The target is the ATP synthase epsilon chain from a Bacillota bacterium.

Target sequence: MGSLRLRIVTPHQELLDDNVEMVILPGSEGELGVYPGHIPLVTTLRDGEIQAGKGEKERRFRVSGSWAKISSEQVIVLAREAELLDGVNR

Starting antibody Fv, with heavy (HC) and light (LC) chains each numbered sequentially: VH: QVQLKESGPGLVAPSQSLSITCTVSGFSLTSYAVSWIRQPPGKGLEWLGVIFKNGDTAYNSAFLSRLSISKDNSKSQVFLKMNSLQTDDTAIYYCVREGEGDDYVWGAGTTVTVSS VL: DVLMTQTPLSLPVSLGDQASISCRSSQSVNSLFSGAYLEWYLQKPGQSPQLLIYKASNRASGVPDRFSGSGSGTDFTLKINRVEAEDLGLYYCFQLLYPTYTFGGGTKLEIK

All structures and binding effects described here are computed, not measured.

The first candidate is LC F33Y, in CDR-L1, where the phenylalanine lies against target R62, V63, S64, E81, A82 and E83. Predicted binding is reduced. The tyrosine hydrogen-bonds to E83 and, through its backbone, E81, but leaves V63, S64 and A82, while LC L32 loses its backbone bond to target S64. The new bonds apparently fail to repay these losses.

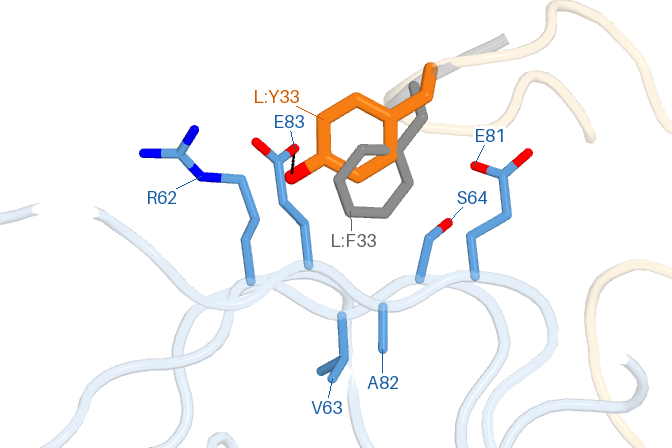
LC F33Y (old side chain gray, new orange) beside target R62 to S64 and E81 to E83 (blue). These views use one predicted model apiece and draw its polar contacts as dashes; some don't hold up in repeat predictions, and the text doesn't count them.

Next comes HC E100D + LC L32V+Y98E+Y101T. HC E100 touches target H12, LC L32 meets target D47, R62 and S64, and the two tyrosines hydrogen-bond to target D47 and R80. The predicted loss is large, and no reliable complex emerges. A glutamate near D47 could be repelled, but no edit can be singled out.

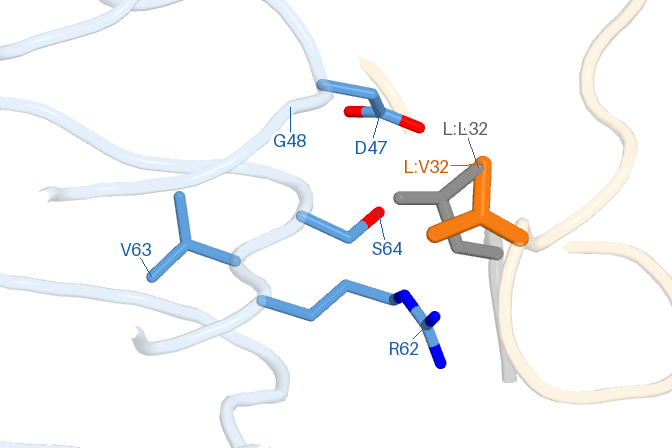
LC L32V with target D47, G48 and R62 to S64.

HC F52K + LC S31R+L32S replaces a ring resting on target T10 and L78, a serine bonded to target E81, and that same leucine. Predicted binding is sharply reduced. The binder cannot be placed with confidence, so the loss of hydrophobic packing is only a possible cause.

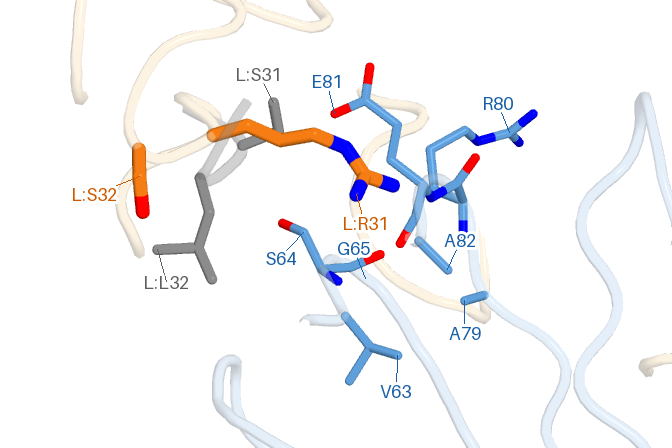
LC S31R+L32S overlaid on the parent's pose, near target S64, R80 and E81.

LC L32D changes only the leucine beside target D47, R62 and S64. The result is a predicted loss. The aspartate keeps just the D47 contact, setting two negative charges together; repulsion and lost packing probably both contribute.

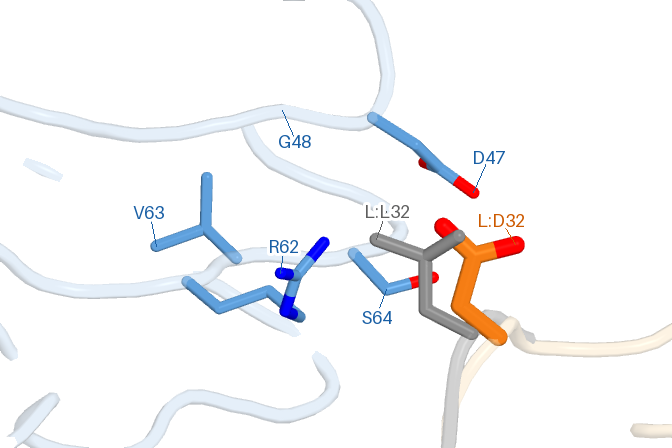
LC L32D with target D47, G48 and R62 to S64.

In HC K53W + LC F33Y+Y37W, the lysine being replaced bonds to the backbone of target H12, the phenylalanine spans two target strands, and the tyrosine contacts target R80 and E81. Predicted binding is improved, and this becomes the parent sequence.

HC W53 spreads over target V9, P11, Q13 and E14 and bonds to the T10 backbone, while LC W37 preserves its predecessor's contacts. Elsewhere, HC E98 gains a salt bridge to target R80, and the HC T57 backbone bonds to target K69. Since LC F33Y alone is unfavorable, one or both tryptophans probably drive the gain, perhaps by burying more surface.

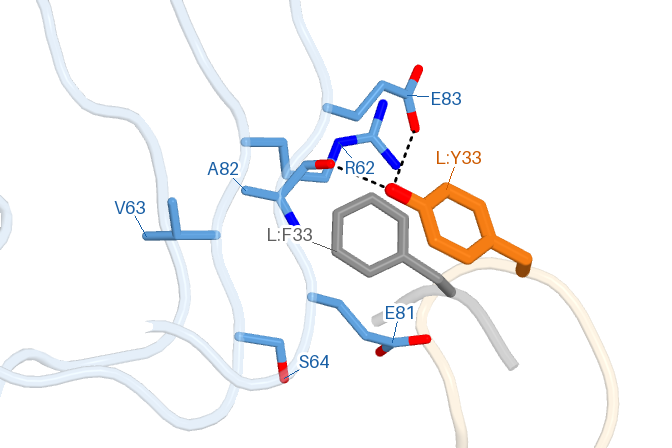
LC F33Y among target R62 to S64 and E81 to E83.

HC A33F+E100Y + LC W37Y alters an alanine grazing target P11, the glutamate on target H12, and the new tryptophan on target R80 and E81. A large predicted loss follows. Each replacement keeps those partners, although HC F52 parts from target P11. The added HC rings may crowd this loop, but the contacts explain little.

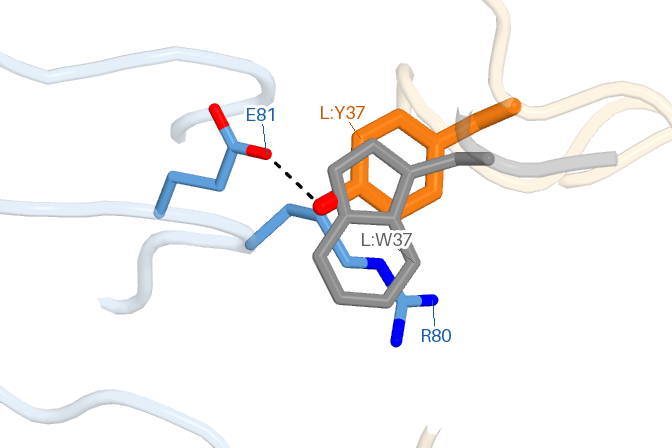
LC W37Y against target R80 and E81.

HC D56F replaces a CDR-H2 aspartate that, in this parent sequence, touches only target L78. Predicted binding is essentially unchanged, and the edit is not kept. The ring also reaches target W67, K69 and I76, but HC T57 loses its bond to K69, so the effects may cancel.

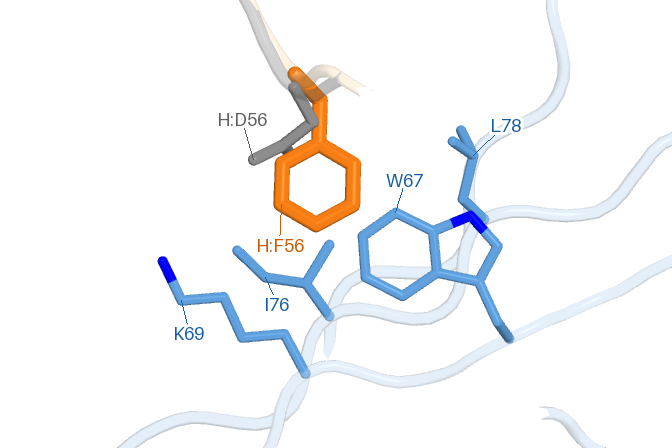
HC D56F with target W67, K69, I76 and L78.

LC L32I+Y33R+L96I+Y98Q spans two loops. In CDR-L1, the leucine contacts target R62, S64 and E81, and the tyrosine E81 and E83. In CDR-L3, the leucine meets target R80, and the tyrosine D47 and G65. This candidate brings a predicted gain, and all four edits enter the parent sequence.

LC R33 forms a salt bridge with target E83, LC I32 rests on target R62, and LC I96 and Q98 retain hydrogen bonds to target R80 and D47. HC E100 gains a bond to target H12, and LC P99 reaches target T44 and S66. A positive charge plausibly suits the acidic E81/E83 patch, though its contribution is not isolated.

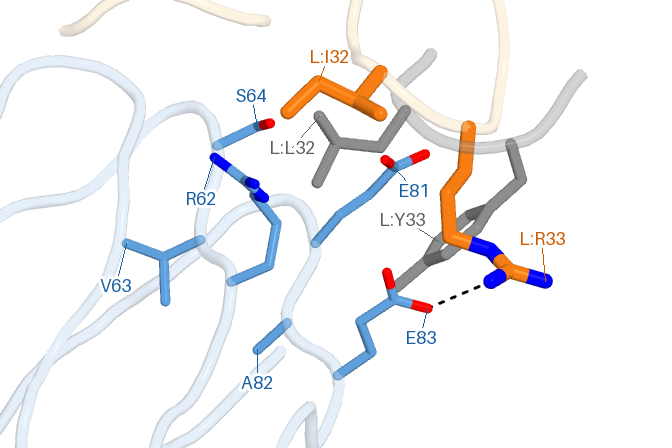
LC L32I+Y33R near target R62, S64, E81 and E83.

HC D56F returns, with the aspartate now salt-bridged to target R7 as well as touching L78. Predicted binding is greatly reduced. The ring contacts target R7, V9, I76 and L78 but cannot pair charges, and HC E100 loses its bond to target H12. The same edit probably costs more here because there is a salt bridge to break.

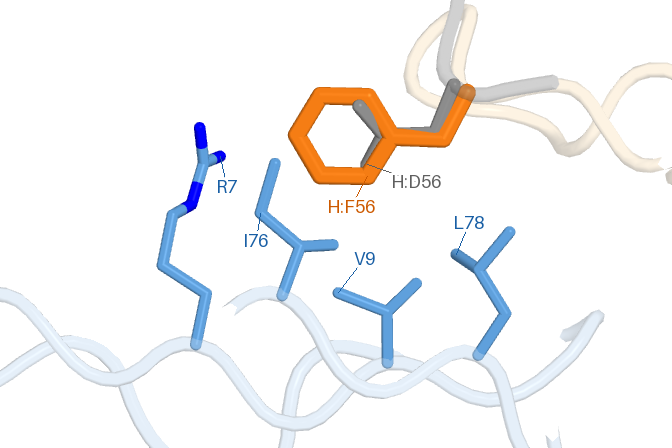
HC D56F with target R7, V9, I76 and L78.

LC R33K+S34H+Y101F changes the residue salt-bridged to target E83 and those hydrogen-bonded to target E81 and R80. Predicted binding is reduced. The lysine and histidine only brush the target, and the phenylalanine lies on target G65, W67 and R80 with no hydroxyl to bond. Losing these polar links is the likely cost.

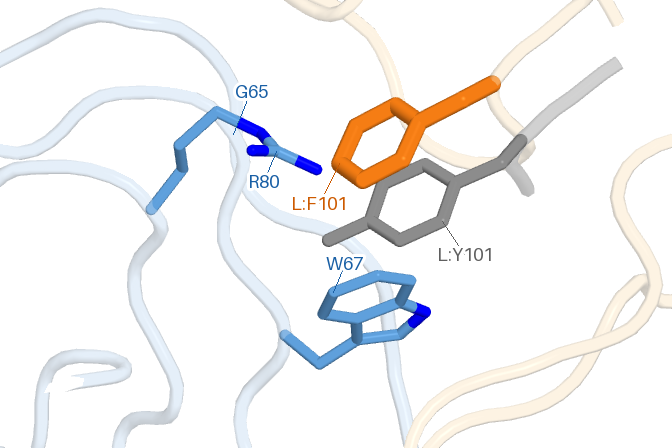
LC Y101F beside target G65, W67 and R80.

With LC S34R+W37Y+Q98K, the outgoing serine bonds to target E81, the tryptophan covers R80 and E81, and the glutamine bonds to D47. The outcome is a predicted loss. LC R34 pairs with both target E81 and E83, and LC Y37 bonds to E81, yet LC K98 finds no stable partner and LC R33 stops packing against E83. The neighboring arginines may compete for one patch.

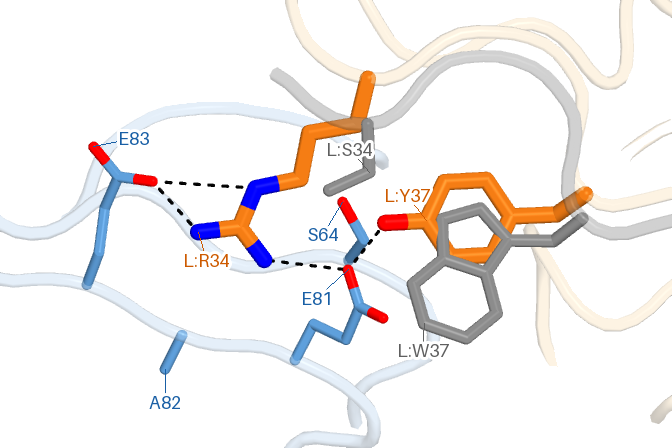
LC S34R+W37Y near target S64, E81 and E83, with the parent overlaid on the new pose.

HC A58L enlarges an alanine that sits against target W67. Predicted binding is reduced. The leucine still touches W67, but framework residue HC W47 no longer does, and HC T57 loses its bond to target K69. The extra bulk seems to push its neighbors away.

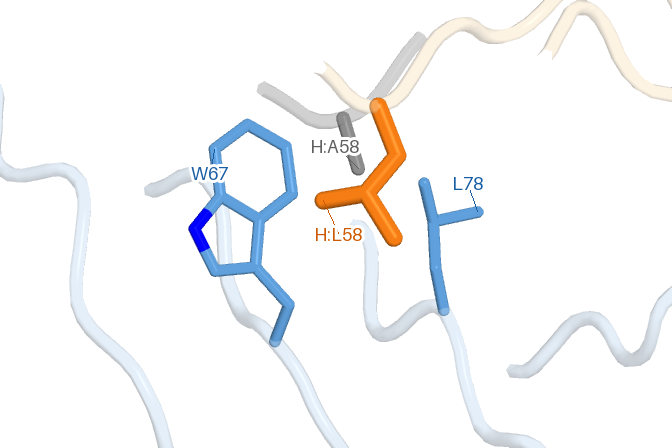
HC A58L with target W67 and L78.

HC A33L makes the same substitution in CDR-H1, at an alanine with no consistent target contact. It yields a predicted gain and joins the parent sequence. The leucine reaches target P11, and HC W53 adds a bond to that proline's backbone. Here the larger side chain probably fills an empty space beside a nonpolar ring.

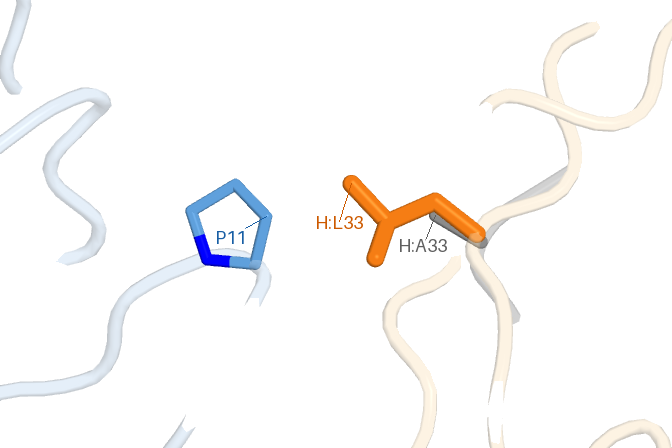
HC A33L next to target P11.

The next candidate is HC F52V+N54T+A58S + LC S34D. The phenylalanine covers target V9, T10, P11 and L78, the asparagine skims R7, V9 and E14, the alanine meets W67, and the serine bonds to E81. Predicted binding is strongly reduced. HC T54 and S58 touch target V9 and W67, but HC V52 hardly reaches target L78 and LC D34 disengages. Lost aromatic packing and an acid near E81 are both plausible causes.

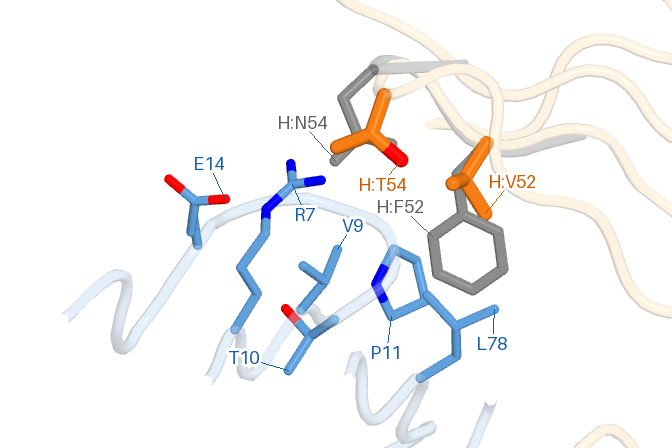
HC F52V+N54T with target R7, V9 to P11, E14 and L78.

HC L33D+A58I + LC I32N+R33E edits residues touching target P11, W67, R62 and E83, respectively. There is a large predicted loss, with no dependable structure to inspect. Reversing the charge opposite E83 and placing an acid beside P11 may both hurt.

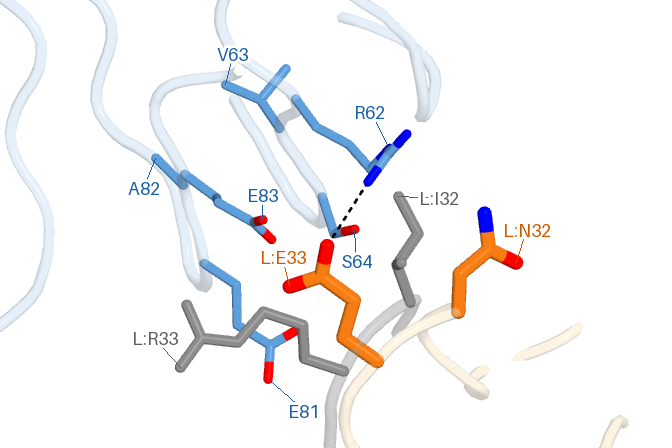
LC I32N+R33E near target R62, S64, E81 and E83.

LC W37Y now appears alone, replacing the tryptophan on target R80 and E81. Predicted binding is about unchanged, so the parent sequence keeps tryptophan. Tyrosine holds both contacts and adds a hydrogen bond to E81. Either ring seems adequate, suggesting that the earlier losses involving this edit arise from its companions.

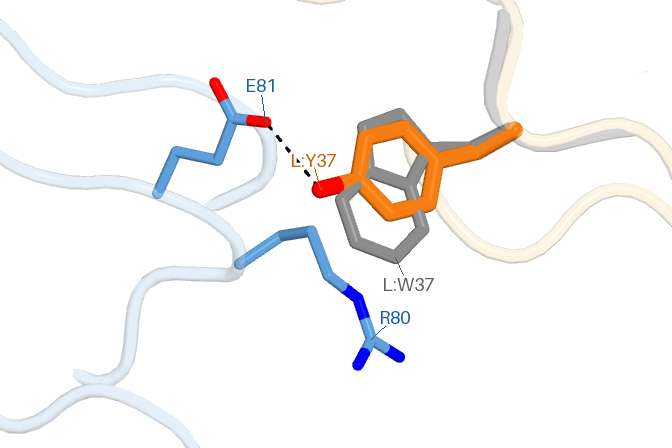
LC W37Y with target R80 and E81.

HC L33R + LC S34A+L97V replaces the leucine on target P11, a serine bonded to target E81, and a leucine lying across target S64, G65 and R80. Predicted binding is much reduced, and the modelled arrangement is uncertain. A charge beside the proline, a missing hydroxyl or a shorter side chain could each be responsible.

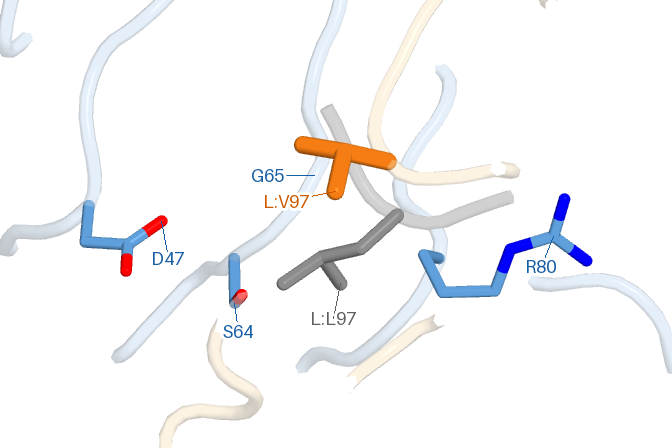
LC L97V with target D47, S64, G65 and R80.

HC N54F+D56N+E98D + LC S31Y changes the asparagine skimming target R7, V9 and E14, the acids paired with target R7 and R80, and another serine bonded to target E81. The predicted loss is large. Without a trustworthy structure, disruption of those polar links remains a conjecture.

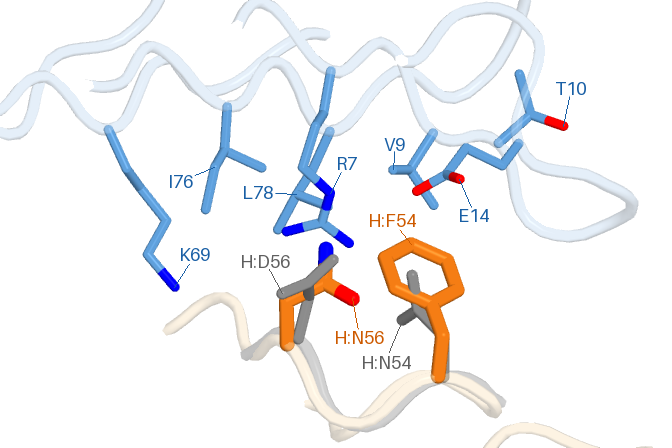
HC N54F+D56N overlaid on the parent's pose, near target R7, V9, E14 and L78.

The best design is the parent sequence established by HC A33L. Relative to the start it carries HC A33L+K53W + LC L32I+F33R+Y37W+L96I+Y98Q. Its predicted binding is greatly improved, and its interface is modelled with confidence.

Final sequence: VH: QVQLKESGPGLVAPSQSLSITCTVSGFSLTSYLVSWIRQPPGKGLEWLGVIFWNGDTAYNSAFLSRLSISKDNSKSQVFLKMNSLQTDDTAIYYCVREGEGDDYVWGAGTTVTVSS VL: DVLMTQTPLSLPVSLGDQASISCRSSQSVNSIRSGAWLEWYLQKPGQSPQLLIYKASNRASGVPDRFSGSGSGTDFTLKINRVEAEDLGLYYCFQILQPTYTFGGGTKLEIK

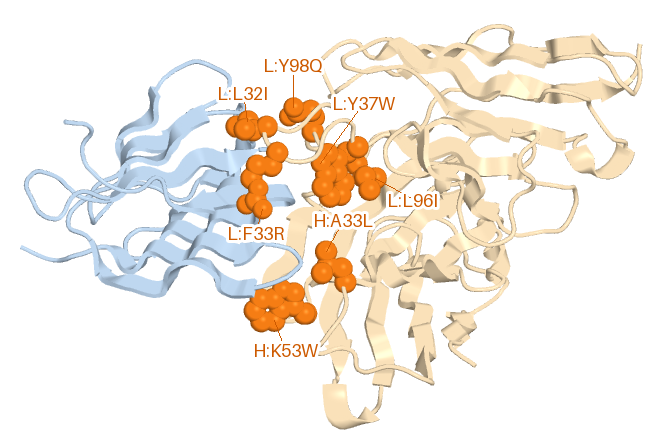
The whole final complex, with the target pale blue, the binder pale orange and side chains that differ from the start as orange spheres.

Against this target, the predictions favor hydrophobic cover around V9 to P11 and L78, supplied by leucine at HC 33, phenylalanine at HC 52 and tryptophan at HC 53. Target W67 is better served by a small alanine at HC 58, with HC W47, LC P99 and LC Y101 alongside. Aliphatic side chains at LC 32 and 97 cover target R62, S64 and G65, and either tryptophan or tyrosine suits LC 37.

They also favor complementary partners for the target's charges: HC D56 for R7, HC E98 and the LC Y101 hydroxyl for R80, serines at LC 31 and 34 for E81, and LC R33 for E83. The clearest things to avoid are an acid at LC 32, extra bulk at HC 58, and removing HC D56 when it pairs with target R7. Less directly, the combined edits argue against charged or aromatic residues at HC 33, replacing HC F52, and acids facing target D47, E81 or E83.